The starting design is a 72-residue minibinder with three helices, set against a mostly helical face of its target, a DUF2019 domain-containing protein from Bacteroidota. All structures and outcomes here are computed predictions, untested by experiment.

Target sequence: MDKLITDYIELATNHVELLFDGDSKKANKIHKKLMDIVLKIRKDKSLHGLYFDLLENKIITVRMWTAVEFSNTFEEKALRKLIEIEKLDSILSLTAYSLIDSIKKGMIKKVNWIDE

Starting design: NKLRQRAKRALPAINFLLSFFEDEDVEEAEEVVEEKVEEILEMVKDDEEFKEEVIDFKEDVIEFIEEIKKKK

Predicted structure:
């Protein structure tokens, strides 16, 4: 599997762990790395299918990060994934609720991957 | 201990707001962070230690947003 995809999965998993440990400075550094990786994946069209498939990844945090990224491109699918996460009654339920609310209010501005 | 678990649940939502902002919307990002933090502070207004942790977190997030702004 491409290194960018595996790095994304690893970093998204680590991001939530750092937040729950209270280490927001390290979590913010991981957040920045994730943003850079997404930019690289977006520029490499051959990776788009693999990245889209992460909406069904076994790791909840990976699904959440990926759903947010597609909130403009595939808004209805992104919202459905976030609603599924909200219903799991996990420590991420409040996060998913806040993301859903923000998407519905038009506060999230992600590029449309289809329009380039 | 319970309050720290609440903090850990509430704060990730704010951090994820950063994933939404491309280069041009830094002021809007900071306004959203301020609004969400105030909602959390009101929910837990009787817990001074947690309020301080939330304020520290807010400052870290705003600092990160401003760092992104300087990269353009």
């Amino acid at each position: 599997m491409d290194k960018l995809i595996t790095d994304y999965i690893e970093l998204a998993t680590n991001h939530v762990e750092l937040l729950f440990d209270g280490d927001s400075k390290k979590a913010n550094k991981i957040h920045k790395k994730l943003m850079d990786i997404v930019l690289k994946i977006r520029k490499d069209k051959s990776l788009h299918g693999l990245y889209f498939d992460l909406l069904e990844n076994k790791i909840i945090t990976v699904r959440m990060w990926t759903a947010v990224e597609f909130s403009n491109t595939f808004e209805e699918k992104a919202l459905r994934k976030l609603i599924e996460i909200e219903k799991l009654d996990s420590i991420l339920s409040l996060t998913a609720y806040s993301l859903i609310d923000s998407i519905k209010k038009g506060m999230i501005k992600k590029v449309n991957w289809i329009d380039e | 201990n319970k309050l720290r678990q609440r903090a850990k649940r509430a704060l990730p939502a704010i951090n994820f707001l950063l994933s939404f902002f491309e280069d041009e919307d830094v002021e809007e990002a900071e306004e959203v962070v301020e609004e969400k933090v105030e909602e959390i502070l009101e929910m837990v207004k009787d817990d001074e230690e947690f309020k301080e942790e939330v304020i520290d977190f807010k400052e870290d997030v705003i600092e990160f947003i401003e760092e992104i702004k300087k990269k353009k």

Helix 1 supplies the center of the interface. Its P12, F16 and F20 lie along a largely hydrophobic surface that includes target L19, M64, W65, V68 and L99, while its N15 hydrogen-bonds to target H15, N28 and H31. The following loop and helix 2 meet target M107 and K109, and helix 3 runs beside target S24 through M35. Each candidate is made from and compared with the reference, the best design so far. Edits always name binder residues.

What does F20R/I68L do to the starting design? In helix 1, binder F20 rests on target V68, L99 and I108, and in helix 3, I68 rests on target M35.

The candidate ranks about the same, so the reference stays. R20 lies against target W65, forms a salt bridge with E69 and makes a backbone hydrogen bond with K109, but sits near the like charge of K110. L68 has no lasting contact. The gains and losses may cancel.

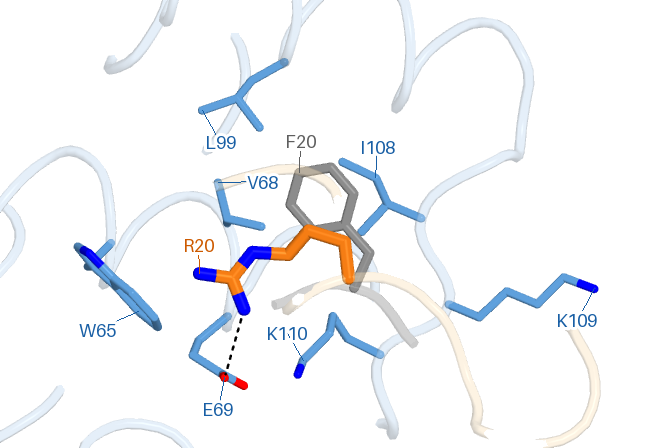
F20R is shown with target W65, V68, E69, K109 and K110, with the old side chain gray, the new one orange and target residues blue. The close-ups each come from a single predicted structure, whose polar contacts are dashed; the text counts only contacts that most of the models share.

How does F20Y/F21L/E22D/F64N fare? Besides binder F20, it replaces loop residues F21, which grazes target M35 and M107, and E22, which grazes target R42, K109 and K110. In helix 3, F64 lies against target N28, H31 and K32.

It ranks lower and is dropped. No reliable pose is predicted, so contacts cannot show which edit is responsible.

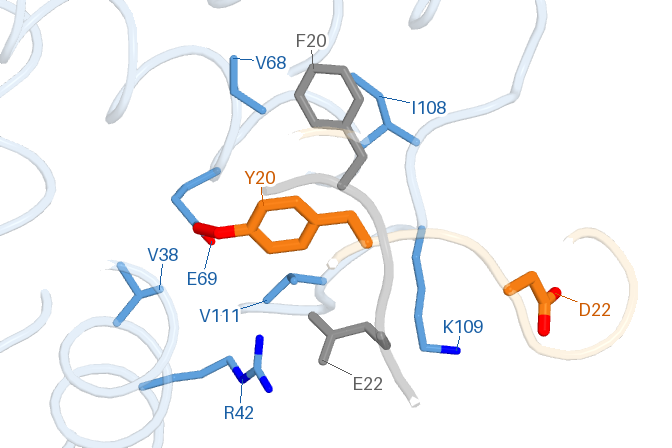
F20Y and E22D are shown with target R42, V68, E69, I108 and K109.

Does K36R change the ranking? Binder K36, in helix 2, has no consistent contact with the target.

Predicted affinity is essentially unchanged, and the edit is not kept. R36 forms a salt bridge with target D101 and a hydrogen bond with S102, and binder R9 gains a backbone hydrogen bond to target T95. Repulsion between R36 and nearby target K105 may offset these gains.

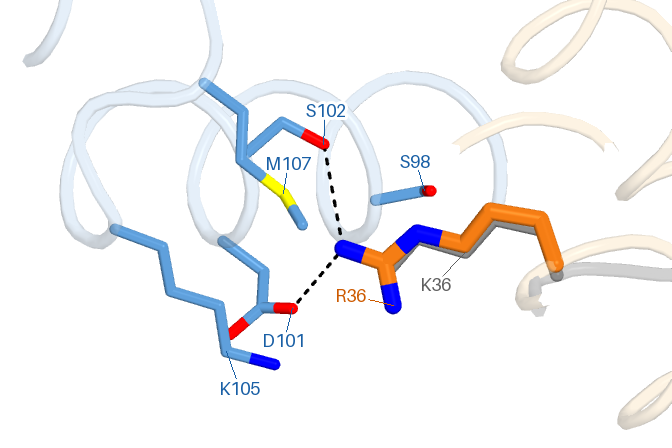
K36R is shown with target D101, S102 and K105.

What follows from F64W alone? It enlarges the helix 3 ring that rests on target N28, H31 and K32.

Predicted affinity is lower, and F64 stays. The binder cannot be placed with confidence. Tryptophan may be too bulky to lie along this target helix as phenylalanine does.

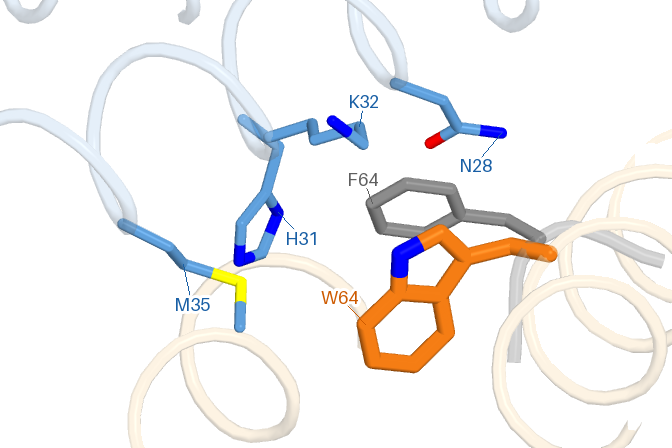
F64W is laid onto the earlier design's pose, beside target N28, H31, K32 and M35.

Where does P12F/F20T/D25E/F64N rank? Binder P12 touches target L19 and F20, and binder D25 forms a salt bridge with target K109. The binder's F20 and F64 cover the patches around target V68 and H31, respectively.

It ranks lower than the reference and is set aside. Its pose is uncertain. Removing two contacting rings is a plausible cost, but the four edits cannot be separated.

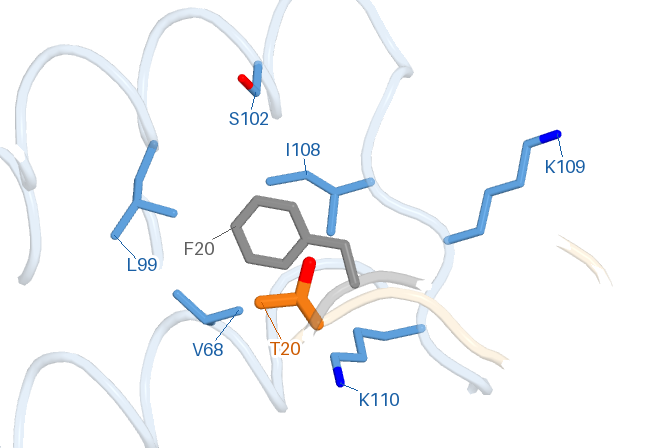
F20T is laid onto the earlier design's pose, beside target V68, L99 and I108.

What happens with F16W/L18N/S19D/K71W? Binder F16 nestles among target H15, M64, W65, T95 and L99, while L18 only brushes target H31. S19 touches target W65 and makes backbone hydrogen bonds to H31 and K110. Binder K71 lies against the like-charged target K32.

The candidate ranks lower and is discarded, with no dependable pose. A larger ring and a new charge near target W65 could both be awkward, though neither is tested alone.

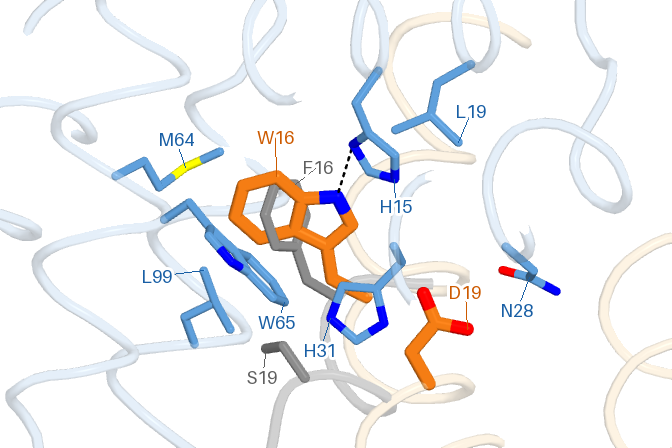
F16W and S19D are shown with target H15, H31, M64, W65 and L99.

How does P12Y/E63W compare? Binder P12 sits on target L19 and F20, and E63 in helix 3 forms a salt bridge with target K25.

The ranking holds about level, and neither edit is kept. The pose shifts, with Y12 reaching target H15, V16, L19, F20, M64, L92 and T95. Binder F16 trades target H15 for V68, and binder L17 gains target S98 and L99. W63 loses the salt bridge and only skims target N28, which may offset the added packing.

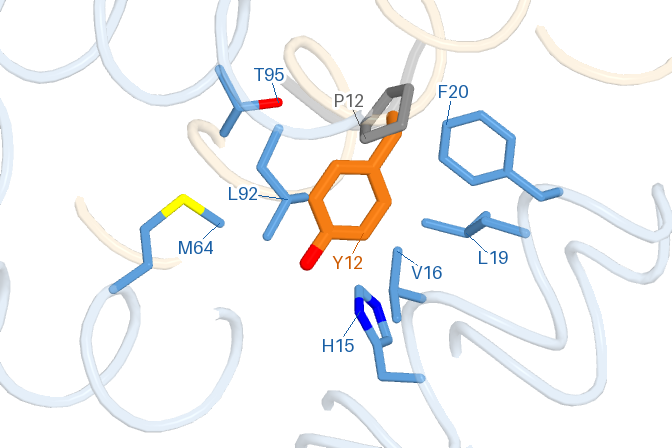
P12Y is shown with target H15, V16, L19, F20, M64, L92 and T95.

What does the charge reversal E22K do? Binder E22 has only glancing contact with target R42, K109 and K110.

Predicted affinity stays about the same, and the reference stands. K22 hydrogen-bonds to the backbone of target G106 and M107. Binder A13 gains packing on target L94, and binder L17 on target S98 and L99. These added contacts do not explain the level result.

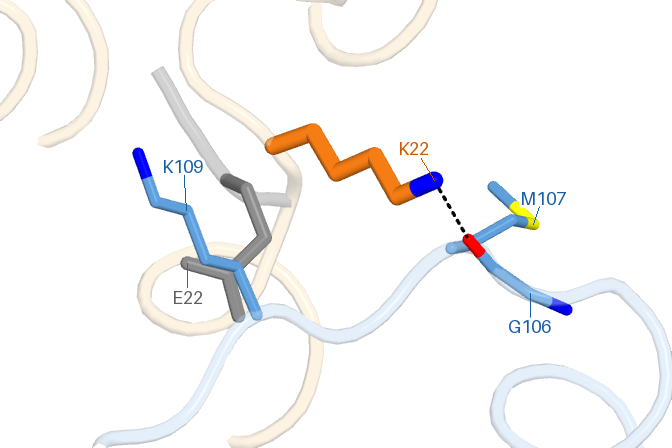
E22K is shown with target G106, M107 and K109, with the old binder laid onto the new pose.

What is the effect of A13L/F16K/D25F/D60E? Binder A13 touches target T95, F16 fills the site around target M64 and W65, and D25 pairs with target K109. Binder D60 hydrogen-bonds to target S24 and forms a salt bridge with K25.

Predicted affinity is lower, so the edits are dropped. No clear pose emerges. Burying a lysine in a hydrophobic site is a likely penalty, but the other edits may contribute.

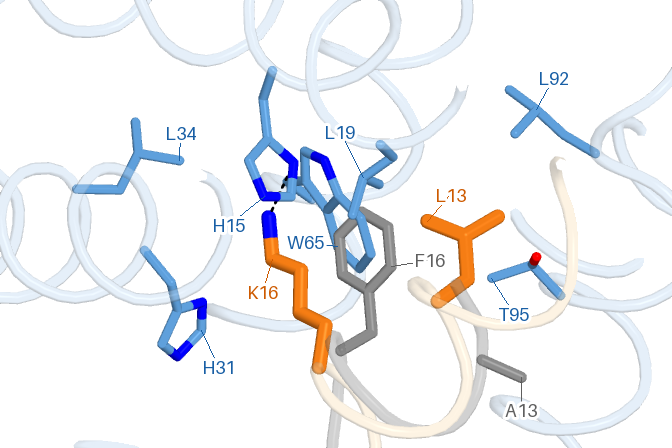
F16K and A13L are shown with target H15, L19, W65 and T95.

And how does A13K/F16L/L18Y/D60Q do? It changes binder A13 beside target T95, F16 beside target M64 and W65, L18 at the edge of target H31, and D60 beside target S24 and K25.

This candidate also ranks lower and is not kept. Without a trustworthy pose the cause stays open, although a long, charged side chain at binder position 13 and the loss of D60's charge are possibilities.

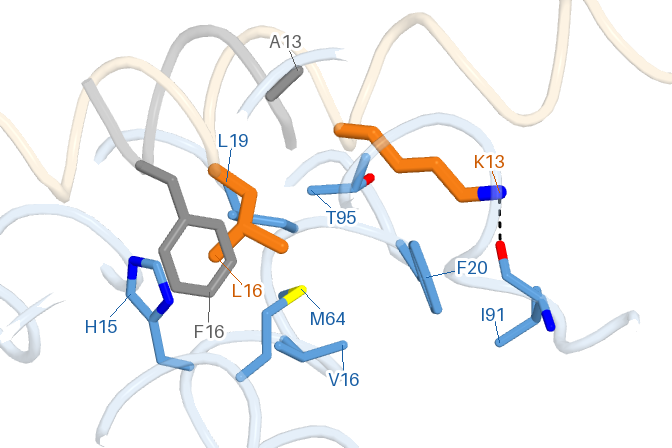
F16L and A13K are shown with target H15, L19, M64 and T95.

What comes of P12V/N15E/F16I/F20R, all in helix 1? Binder P12 touches target L19 and F20, and N15 hydrogen-bonds to target H15, N28 and H31. Binder F16 and F20 together cover target M64, W65, V68, L99 and I108.

The candidate ranks higher and becomes the reference. V12 adds target V16 and T95 to the old contacts, E15 keeps hydrogen bonds to both target histidines, and I16 fits against target M64, W65, V68 and L99. R20 lies along target V68 and I108 and hydrogen-bonds to S71 and the I108 backbone. Binder R9 also gains a backbone hydrogen bond to target T95.

The branched side chains may seat the helix better, but no single edit can take the credit. F20R brought no improvement alongside I68L, so its value may depend on its neighbors.

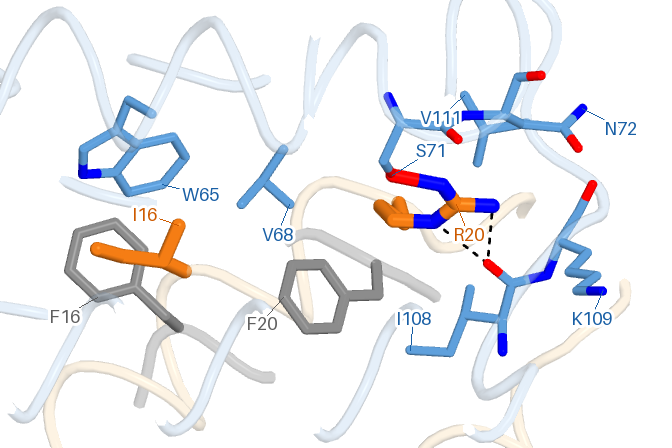
F20R and F16I are shown with target W65, V68, S71 and I108.

What does A10L do to this new reference? Binder A10, in helix 1, makes no lasting contact with the target.

Predicted affinity is far higher, and the edit is carried forward. L10 packs against target L94. Leucine probably spans a gap that alanine cannot, shielding hydrophobic surface on both partners from water.

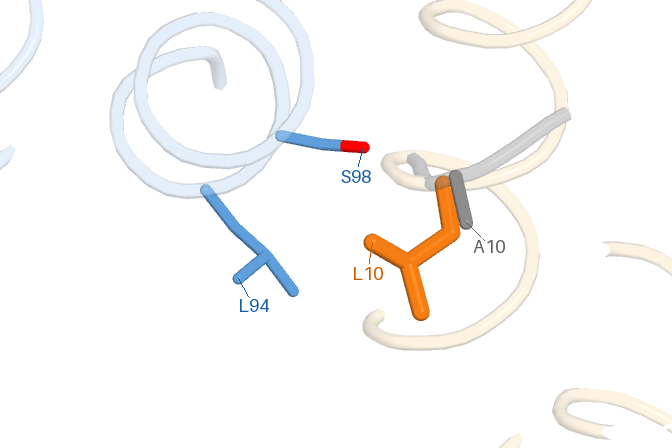
A10L is shown with target L94 and S98.

How does F21Y fare? Binder F21, in the loop after helix 1, only brushes target I108.

It ranks about level with the reference, so F21 remains. Y21 merely grazes target M107 and K109, suggesting that the added hydroxyl finds little to engage.

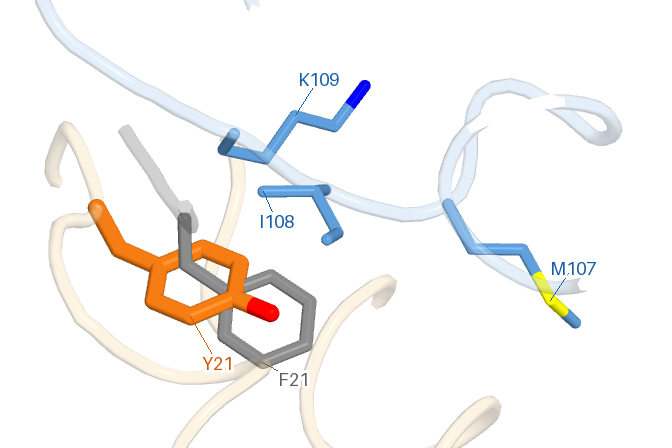
F21Y is shown with target M107, I108 and K109.

What happens with E15L? Binder E15 hydrogen-bonds to target H15 and H31 and rests against target H15 and L19.

The candidate ranks far lower, and E15 stays. No reliable pose is found. Asparagine and glutamate at this position both hydrogen-bond to the two histidines, whereas leucine cannot, so the site appears to need a polar partner.

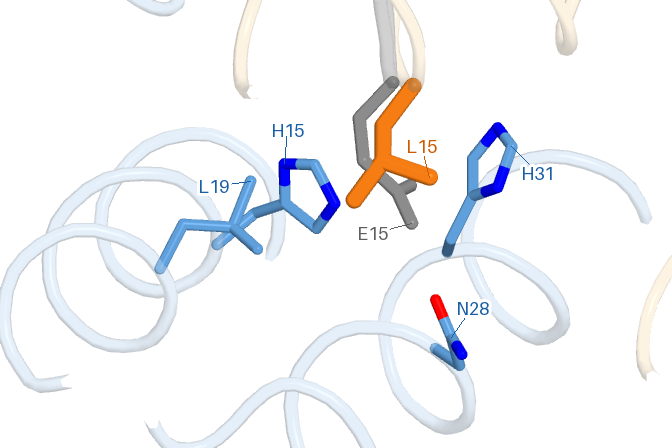
E15L is shown with target H15, L19, N28 and H31.

Where does A13L/E28Q land? In the reference, binder A13 sits against target T95 and L99, and E28 in helix 2 touches target I108.

Predicted affinity is much lower, and both edits are dropped. L13 contacts target S98 and L99, Q28 has no stable contact, and binder L17 and K36 both lose target S102. The larger residue at position 13 may wedge the helix away, though E28Q could share the blame.

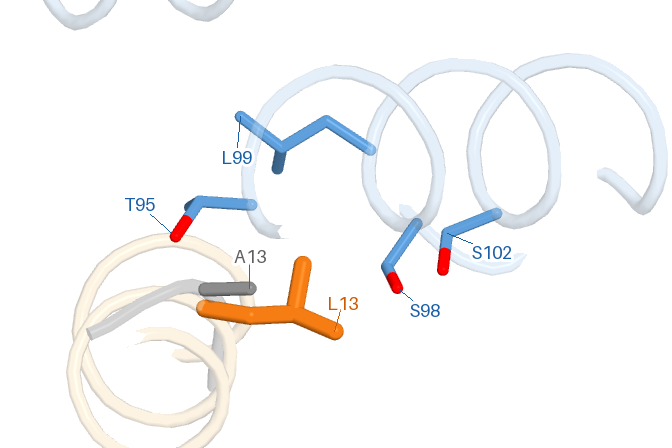
A13L is shown with target T95, S98, L99 and S102.

How does A13Q/S19D/R20Q/F21W compare? Binder A13 meets target T95 and L99, S19 meets target W65, R20 lies on target V68 and I108, and F21 skims target I108.

It ranks far lower, leaving the reference in place. The pose is too uncertain to read. Every candidate that enlarges A13 or includes S19D has ranked lower, but always with other edits present.

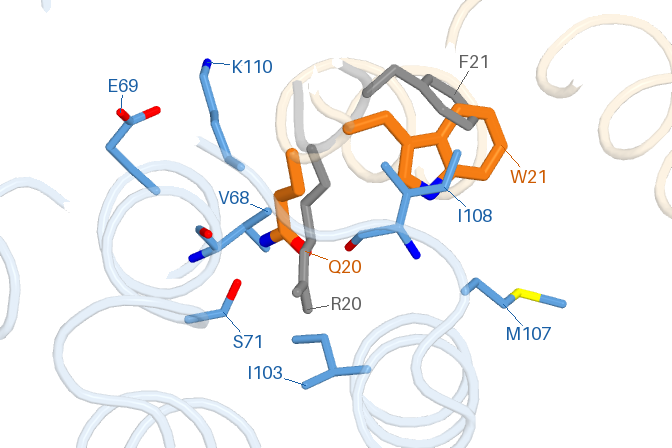
R20Q and F21W are laid onto the earlier design's pose, beside target V68, S71, M107 and I108.

What is the effect of E24N? Binder E24 sits in the loop after helix 1, with no consistent target contact.

The candidate ranks higher and takes over as the reference. N24 touches target I108 and hydrogen-bonds to the backbone of K109. Binder R20 gains hydrogen bonds to target N72 and the M107 backbone, and binder E22 gains a salt bridge with target R42. The shorter, neutral side chain may let the loop settle closer.

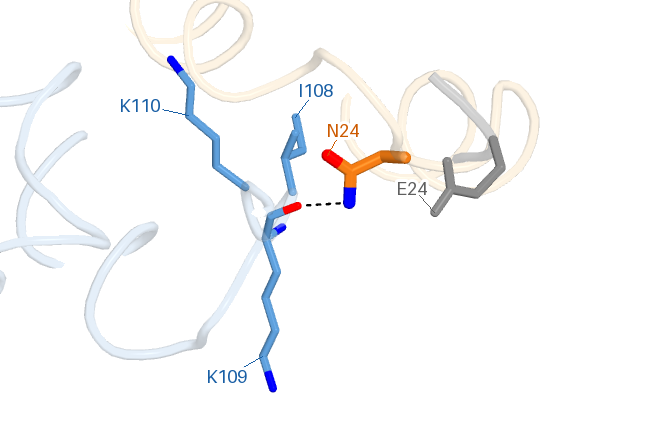
E24N is shown with target I108, K109 and K110.

What does Q5L/K71M do? Binder Q5, early in helix 1, has no lasting contact, while K71 in helix 3 lies against the like-charged target K32.

Predicted affinity is higher, and both edits are kept. L5 packs against target F20 and I91. M71 hardly touches target K32, which now forms a salt bridge with binder E67. Added hydrophobic contact and relief of repulsion could each help, but their shares are unknown.

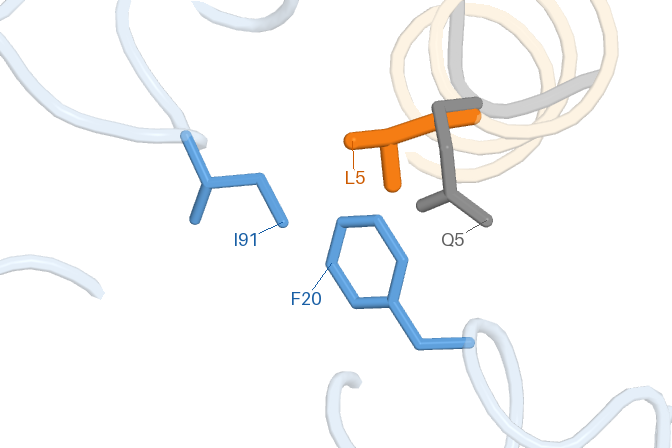
Q5L is shown with target F20 and I91.

This candidate is the best overall. It carries Q5L/A10L/P12V/N15E/F16I/F20R/E24N/K71M and ranks far higher than the starting design, with a confidently predicted interface.

Final design: NKLRLRAKRLLVAIEILLSRFEDNDVEEAEEVVEEKVEEILEMVKDDEEFKEEVIDFKEDVIEFIEEIKKMK

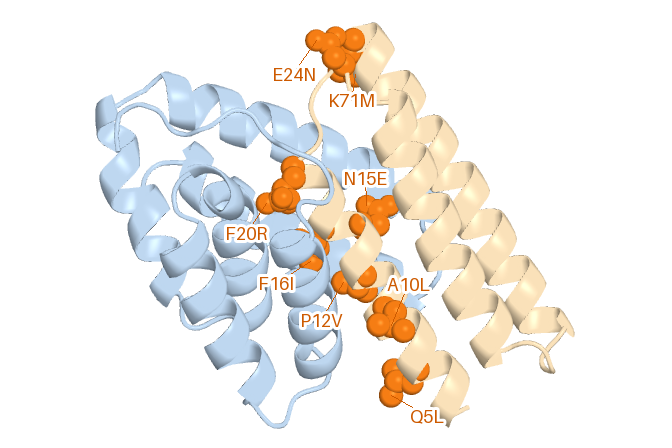
The whole final complex is shown with the target pale blue, the binder pale orange and the side chains that differ from the start as orange spheres.

Against this target, the predictions favor an interface carried by binder helix 1, with mostly aliphatic contacts. Leucine at position 10, reaching target L94, has the clearest support from a single edit. Binder L5, V12 and I16, each introduced with other edits, extend that surface from target F20 and I91 to M64, W65, V68 and L99. Position 15 appears to need a hydrogen-bonding side chain for target H15 and H31, and positions 13 and 19 seem best left small. At position 20, arginine offers both packing on target V68 and I108 and hydrogen bonds to S71 and the nearby backbone.

Around that core, the predictions favor asparagine over glutamate at binder position 24, although its direct contacts do not persist in the final model. In helix 3, the best design keeps F64 against target N28, H31 and K32, with acidic D60 and E67 facing target K25 and K32. The predictions most clearly disfavor leucine at binder position 15 and tryptophan at 64. Less certainly, since these come only in combinations, they disfavor bulk at 13, lysine or tryptophan at 16, aspartate at 19 and asparagine at 64.